Student: The target is a DUF2283 domain-containing protein from Methanobrevibacter.

Target sequence: MKDNSAVDYKYDSSADVLAVKVKRDFSYHETIEMDEGILLDFDVNNVPISLEVLDASKRFNVPKYSLHNLFSFNMNVCVNDDCIKIDVTIGVSIHNKQKDSVLSSLINNYANIPNMETELVTA

Starting nanobody, numbered sequentially along the chain: EVQLVESGGGLVQPGRSLTLSCAASGFNLIGYFSGWYRQAPGKQRELVAAIVLREISYADSVKGRFTISRDNAKNSIYLQMNSLRPEDTALYYCAALRLWFWDLSYWGQGTQVTVSS

Predicted complex (target, then binder):
Amino acid sequence: MKDNSAVDYKYDSSADVLAVKVKRDFSYHETIEMDEGILLDFDVNNVPISLEVLDASKRFNVPKYSLHNLFSFNMNVCVNDDCIKIDVTIGVSIHNKQKDSVLSSLINNYANIPNMETELVTA
Amino acid sequence: EVQLVESGGGLVQPGRSLTLSCAASGFNLIGYFSGWYRQAPGKQRELVAAIVLREISYADSVKGRFTISRDNAKNSIYLQMNSLRPEDTALYYCAALRLWFWDLSYWGQGTQVTVSS
């Protein structure tokens, strides 16, 4: 059974920052810098709980206004011995048409996060 | 060890300039909502200037007089303060903030700026 975590999001257009976090309670443990301006947070059980993306409109290649009202958010997180990978898809509305935009990041597993795979989604 | 260290505060006369510096260690400052806050005696801490990658914002009271900048190679941010006024007197804090998680924010100890004749 795939572990789905429902999320809330917030977008600050002045700073161009998209922030996403799980709705459930959690005990924060560690932040992993996936890339310059992409921060992935884990709880004490090494489960992903939040993502912050700076320069979000440019990274997703969408206008800022579209980030205020996402139709969907999906993030797959995969950790193995060598690397941590995220694949983020957001659904936005541009000129009254739904479009998906994708952001991916892959780094070495320098923090030695235990192997895992999970998905964070909008409910 | 995560640390933010401010420097460059002091006593200056009205109309003069001062440059504040903030060096970060233990984390990459560019990945955070970074900026300068100030707190005068008896007042709440207020945002002065912020920089997030390429986006910059200023409090209305300092626009045109203060300039925030960042040096990624030195993992530092700066505040150039021109045309200083007595009302700019405050303890100035460097901060690296998370948009959603208040308790993941890092703060320096502060550097005092005093503007008086």

Tutor: All the structures and effects we discuss are predicted by a model, and none has been checked by experiment.

Student: True or false: F101M, in the binder's CDR3 loop, would boost affinity.

Tutor: False; predicted affinity goes down. Methionine replaces an aromatic ring with a flexible chain, but neither design is placed reliably on the target, so contacts cannot explain the drop. The start remains the reference, meaning the best design so far.

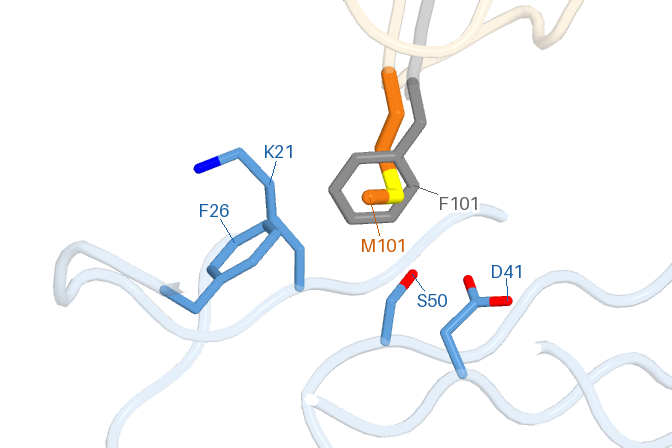
F101M, with the old side chain gray, the new one orange, and target Lys21, Phe26, Asp41 and Ser50 blue. Each close-up shows one of several predicted models, with close polar atoms joined by dashes; only those that persist from model to model count as bonds in the text.

Student: How would you characterise F101K, at the same position?

Tutor: Unfavourable: modelled binding suffers, and the placement is still uncertain. Since both a neutral chain and a charged one fall short of the binder's Phe101, its ring may matter.

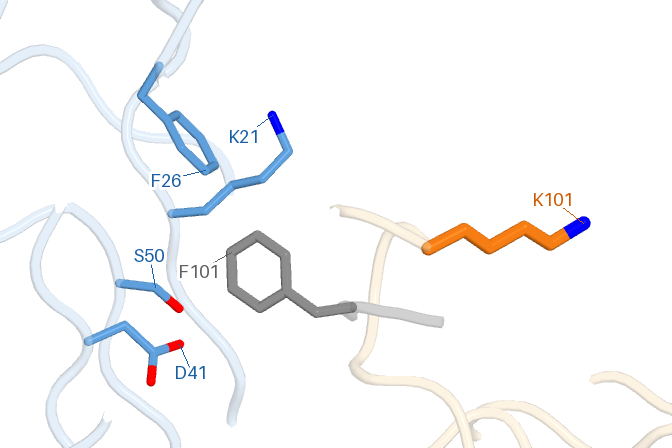
F101K beside target Lys21, Phe26, Asp41 and Ser50.

Student: What happens to binding with Y32V, in CDR1?

Tutor: It is predicted to go down. Valine is shorter than the binder's Tyr32 and lacks its ring and hydroxyl. Without a dependable pose, I cannot say which difference counts.

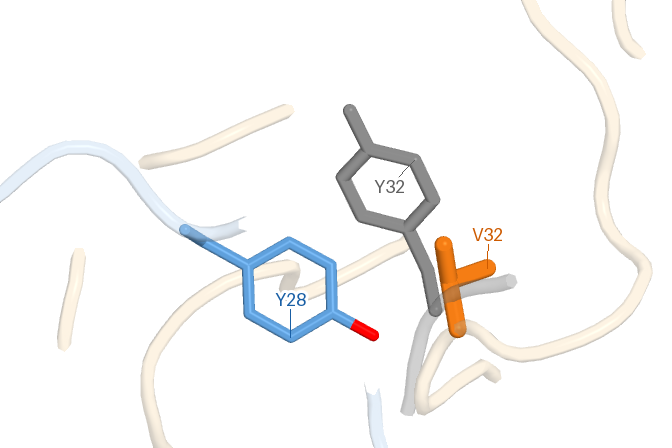
Y32V and target Tyr28, with the old binder laid onto the new pose.

Student: Estimate whether L99Y, in CDR3, improves, impairs or maintains binding.

Tutor: It likely impairs it, according to the model. Tyrosine could be too bulky or polar to stand in for the binder's Leu99, though there are no trustworthy contacts to support that.

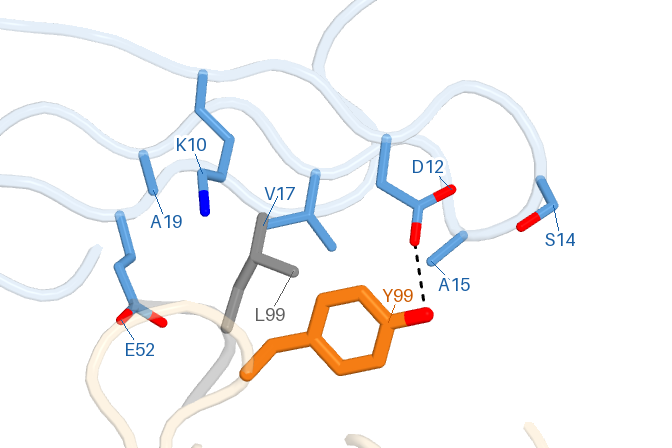
L99Y among target Lys10, Asp12, Val17, Ala19 and Glu52.

Student: If the reference acquires R98W, also in CDR3, which way does binding move?

Tutor: Downward, in the prediction. The binder trades the positive charge of Arg98 for a large neutral ring system, and how it sits on the target stays unresolved.

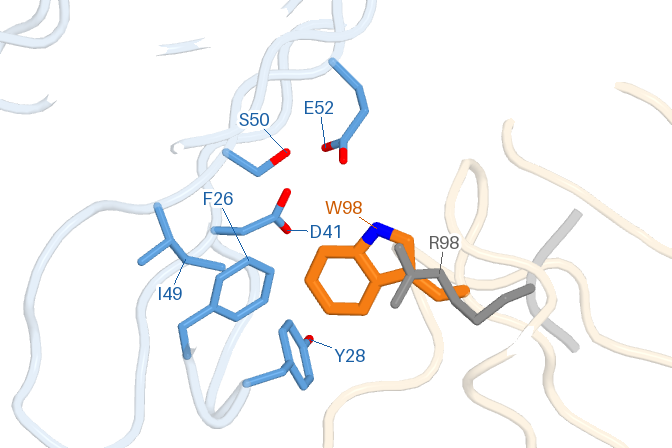
R98W near target Phe26, Tyr28, Asp41 and Glu52, with the old binder laid onto the new pose.

Student: Is the effect of R98K on affinity positive, negative or null?

Tutor: Negative, as computed, again without a settled pose. Lysine keeps the charge, so arginine's reach or its flat, hydrogen-bonding tip may also be needed.

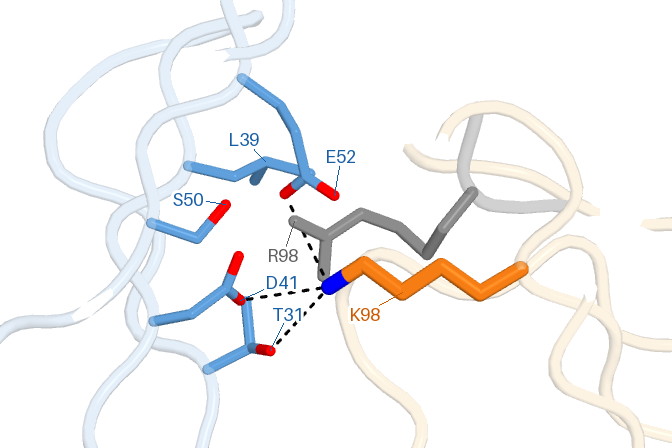
R98K beside target Thr31, Leu39, Asp41, Ser50 and Glu52.

Student: True or false: W100R, in CDR3, would raise affinity.

Tutor: False; affinity is expected to fall. Losing the broad aromatic surface of the binder's Trp100 is a plausible cause, but the complex is too uncertain to identify a lost contact.

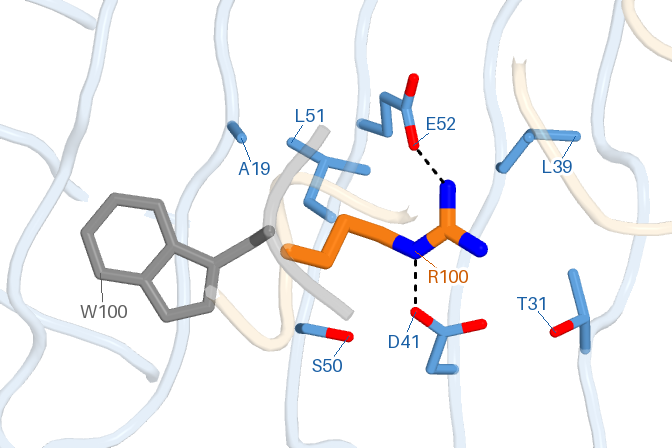
W100R near target Ala19, Leu39, Asp41 and Glu52.

Student: Back at binder position 98, characterise the effect of R98H.

Tutor: Unfavourable: predicted binding weakens, with no clear pose to interpret. Histidine is shorter and mostly uncharged. As tryptophan and lysine also trail the reference, this position seems to favor arginine's combination of charge and shape.

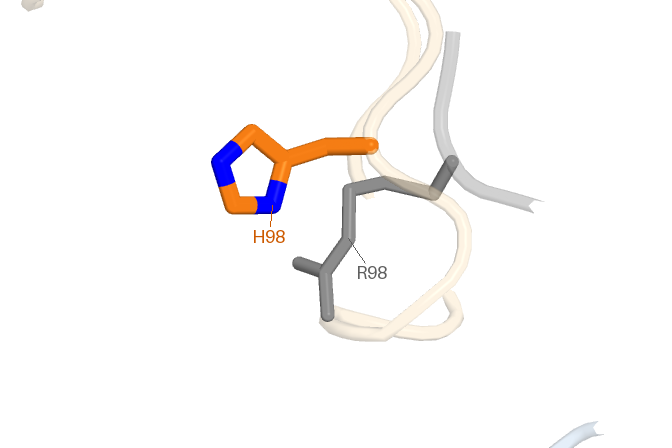
R98H, with the old binder laid onto the new pose and no target residue near enough to draw.

Student: What happens to binding in the G31N variant, in CDR1?

Tutor: Predicted binding goes up greatly, and the binder now takes a well-defined position. Where glycine has no side chain, Asn31 hydrogen-bonds to target Glu33 and to the backbone of target Gly37, while resting against the target's Glu33 and Leu39. Its small amide can both donate and accept hydrogen bonds, which probably anchors the loop. This variant becomes the reference.

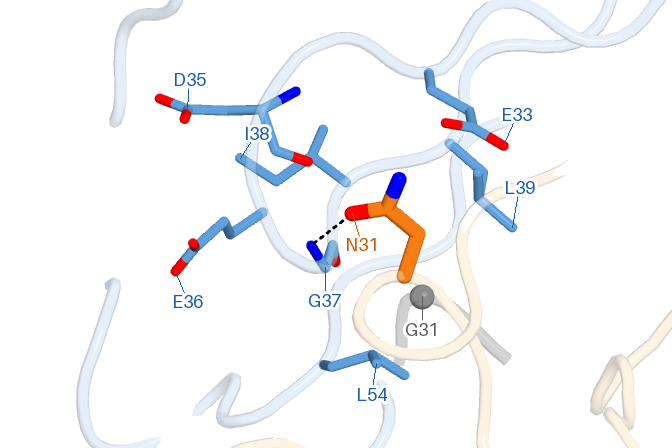
G31N among target Glu33, Glu36, Gly37 and Leu39.

Student: Would you expect W100D, in CDR3, to improve, impair or maintain binding?

Tutor: It is predicted to impair it severely. In the reference, the binder's Trp100 lies across target Asp8, Tyr9, Lys10, Ala19 and Lys21, and its backbone hydrogen-bonds to target Glu52. With aspartate, the model no longer finds a reliable placement. A short, charged side chain presumably cannot cover those strands as the ring does.

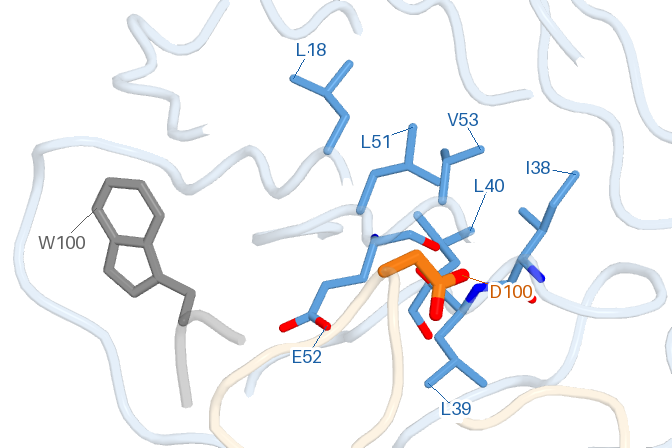
W100D laid onto the earlier design's pose, near target Leu18, Leu39, Leu51 and Glu52.

Student: Suppose the reference takes W100S instead. Where does binding go?

Tutor: Downward in the model, though less steeply. The binder's Ser100 keeps the backbone bond to target Glu52 but loses the ring's packing, and the binder shifts. New contacts form, including a salt bridge from binder Arg54 to target Asp55, while CDR1 loses packing against target Glu33, Leu39 and Ala15. The gains apparently do not make up for the losses, so Trp100 stays.

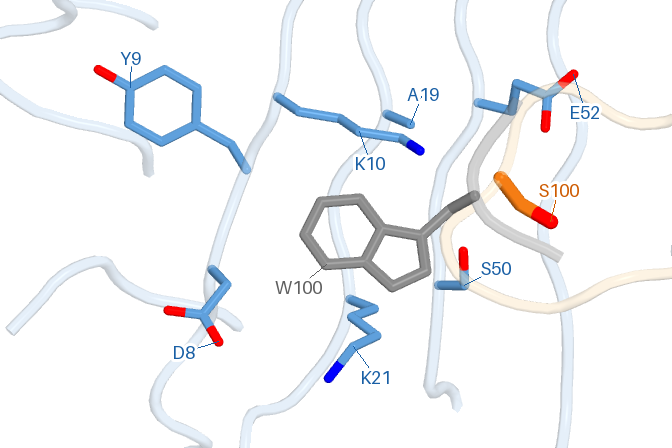
W100S beside target Asp8, Tyr9, Lys10, Ala19, Lys21 and Glu52.

Student: Is V52A, in CDR2, positive, negative or null for affinity?

Tutor: Positive, by prediction. The binder's Ala52 touches target Leu54 just as valine does, and the differences appear nearby. Binder Arg54 gains a salt bridge to target Asp55, and binder Glu55 settles against target Ala15, although it also nears the like charge of target Asp16. The smaller side chain may let the loop sit closer. V52A joins G31N in the reference.

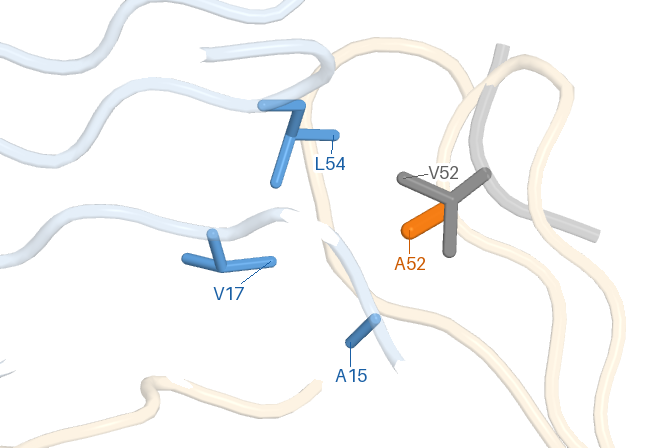
V52A with target Ala15, Val17 and Leu54.

Student: True or false: E55F, in the same loop, would boost affinity.

Tutor: False; computed affinity drops sharply. The binder's Glu55 lies near the negative charges of target Asp16 and Asp55, but it also packs against the target's Ala15 and Asp16 and forms a salt bridge with its Lys64. Phenylalanine finds no lasting contact. The pose moves, and other binder residues lose contacts with target Glu33, Leu54 and Asp55. Glutamate's interactions seem to outweigh any repulsion.

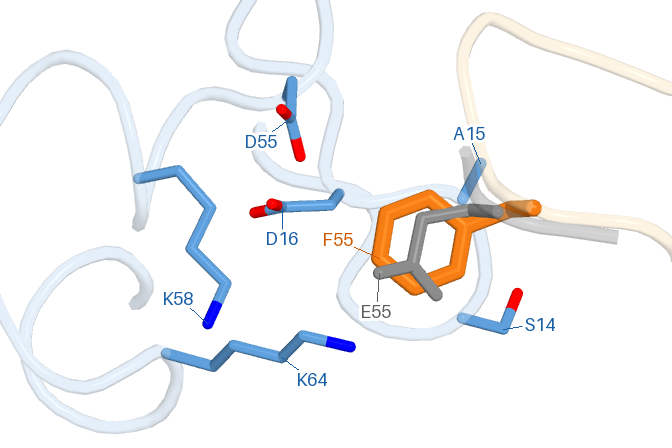
E55F near target Ala15, Asp16, Asp55, Lys58 and Lys64.

Student: Characterise the effect of N31R, in CDR1.

Tutor: Strongly unfavourable for predicted binding. The binder's Arg31 makes a salt bridge with target Glu33, but asparagine's hydrogen bonds to that residue and to the target's Gly37 backbone are gone. Binder Asn28 also loses its bond to Glu33, and a new one from binder Trp100 to the backbone of target Ala19 does not compensate. A compact hydrogen-bonding fit appears to matter more here than opposite charge.

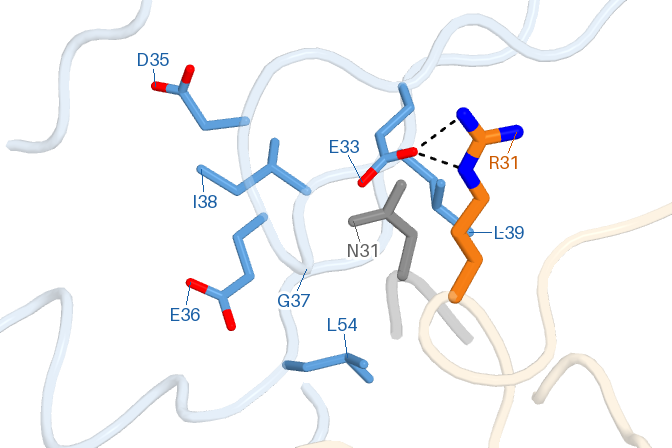
N31R among target Glu33, Asp35, Glu36 and Gly37.

Student: What happens to binding with R54Q, in CDR2?

Tutor: It likely stays put, the model says. The binder's Arg54 pairs with target Asp55 but sits close to the positive target Lys58. Glutamine gives up both the attraction and the repulsion while still touching Asp55, so the effects may cancel. The reference keeps arginine.

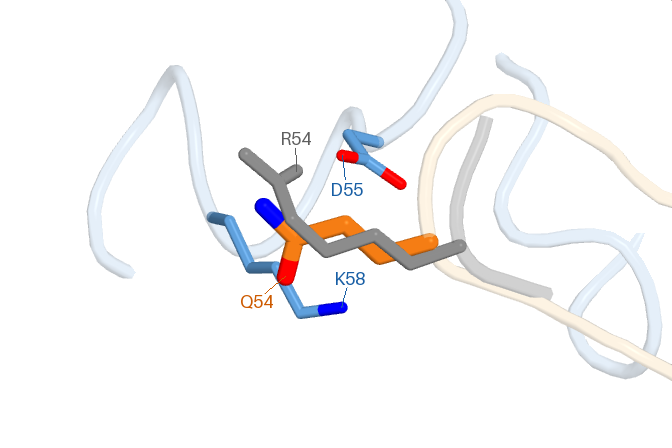
R54Q with target Asp55 and Lys58.

Student: Estimate whether Y32S, in CDR1, improves, impairs or maintains binding.

Tutor: It is expected to impair it badly. The binder's Tyr32 leans on target Leu39, and with serine the whole placement becomes uncertain. Together with the valine trial, this suggests that a large side chain is needed to cover that hydrophobic leucine.

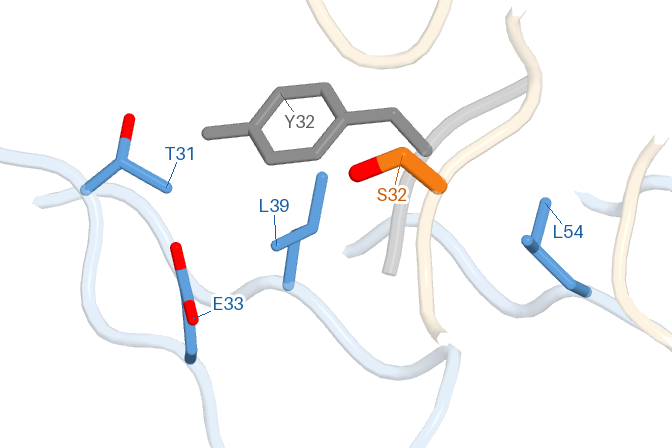
Y32S laid onto the earlier design's pose, near target Thr31, Glu33, Leu39 and Leu54.

Student: If the reference acquires L53F, in CDR2, which direction does binding move?

Tutor: Upward, in the prediction. The binder's Phe53 meets the same target residues as leucine: Glu36, Leu54 and Asp55. Around it, binder Asn31 adds packing against target Gly37 and Leu39, and binder Arg54 against target Asp55. The broader ring may fill this spot better and help seat both loops. The mutation is carried forward.

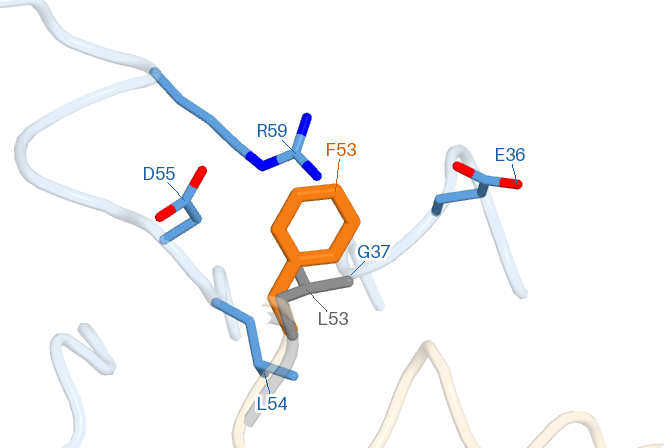
L53F beside target Glu36, Gly37, Leu54, Asp55 and Arg59.

Student: Is the effect of L104I, in CDR3, positive, negative or null?

Tutor: Negative, and the predicted loss is large. Either side chain touches target Tyr28, but with isoleucine the binder repositions. Its Trp100 gains contacts with target Asp12, Val17 and Glu52, while its Asn31 loses packing against target Glu33 and Gly37, and its Tyr32 leaves target Leu39. Branching next to the backbone may alter CDR3 enough to unseat CDR1. Leu104 stays.

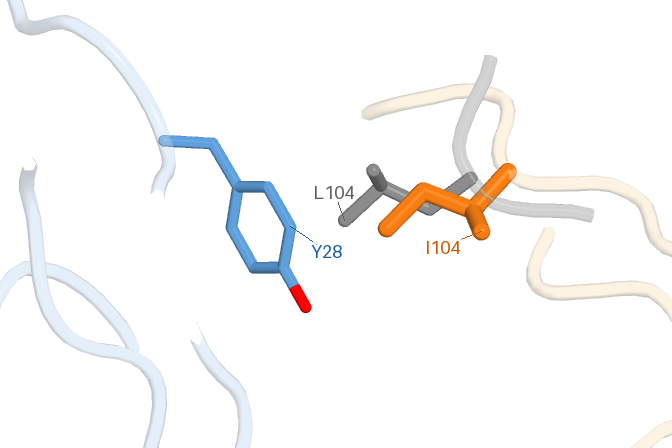
L104I with target Tyr28.

Student: Which design is best overall?

Tutor: The one carrying G31N+V52A+L53F, which has a confidently modelled interface and is predicted to bind far better than the start.

Its sequence: EVQLVESGGGLVQPGRSLTLSCAASGFNLINYFSGWYRQAPGKQRELVAAIAFREISYADSVKGRFTISRDNAKNSIYLQMNSLRPEDTALYYCAALRLWFWDLSYWGQGTQVTVSS

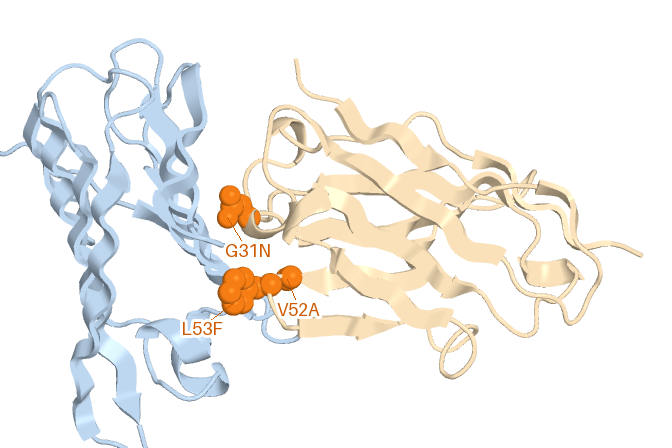
The whole final complex, with the target pale blue, the binder pale orange and the side chains of G31N+V52A+L53F as orange spheres.

Student: So what does this target want from a binder?

Tutor: In CDR1, the predictions favor a compact amide at position 31, bonding to target Glu33 and the Gly37 backbone, and an aromatic Tyr32 over target Leu39.

In CDR2, they favor a small residue at 52, a phenyl ring at 53 against target Leu54, and glutamate at 55, which in the best design pairs with target Lys58 and Lys64. Position 54 accepts arginine or glutamine.

In CDR3, they favor Arg98, which in that design forms salt bridges with target Asp41 and Glu52, followed by hydrophobic side chains: Leu99 on target Val17 and Ala19, Trp100 across the strands around target Tyr9, Phe101 against target Lys21 and Phe26, and Leu104 on target Tyr28.

They argue against removing the binder's rings at 32, 100 and 101, or trading its fitted hydrogen bonds at 31 for a longer, charged side chain. Even conservative swaps, such as lysine at 98 or isoleucine at 104, are predicted to weaken binding.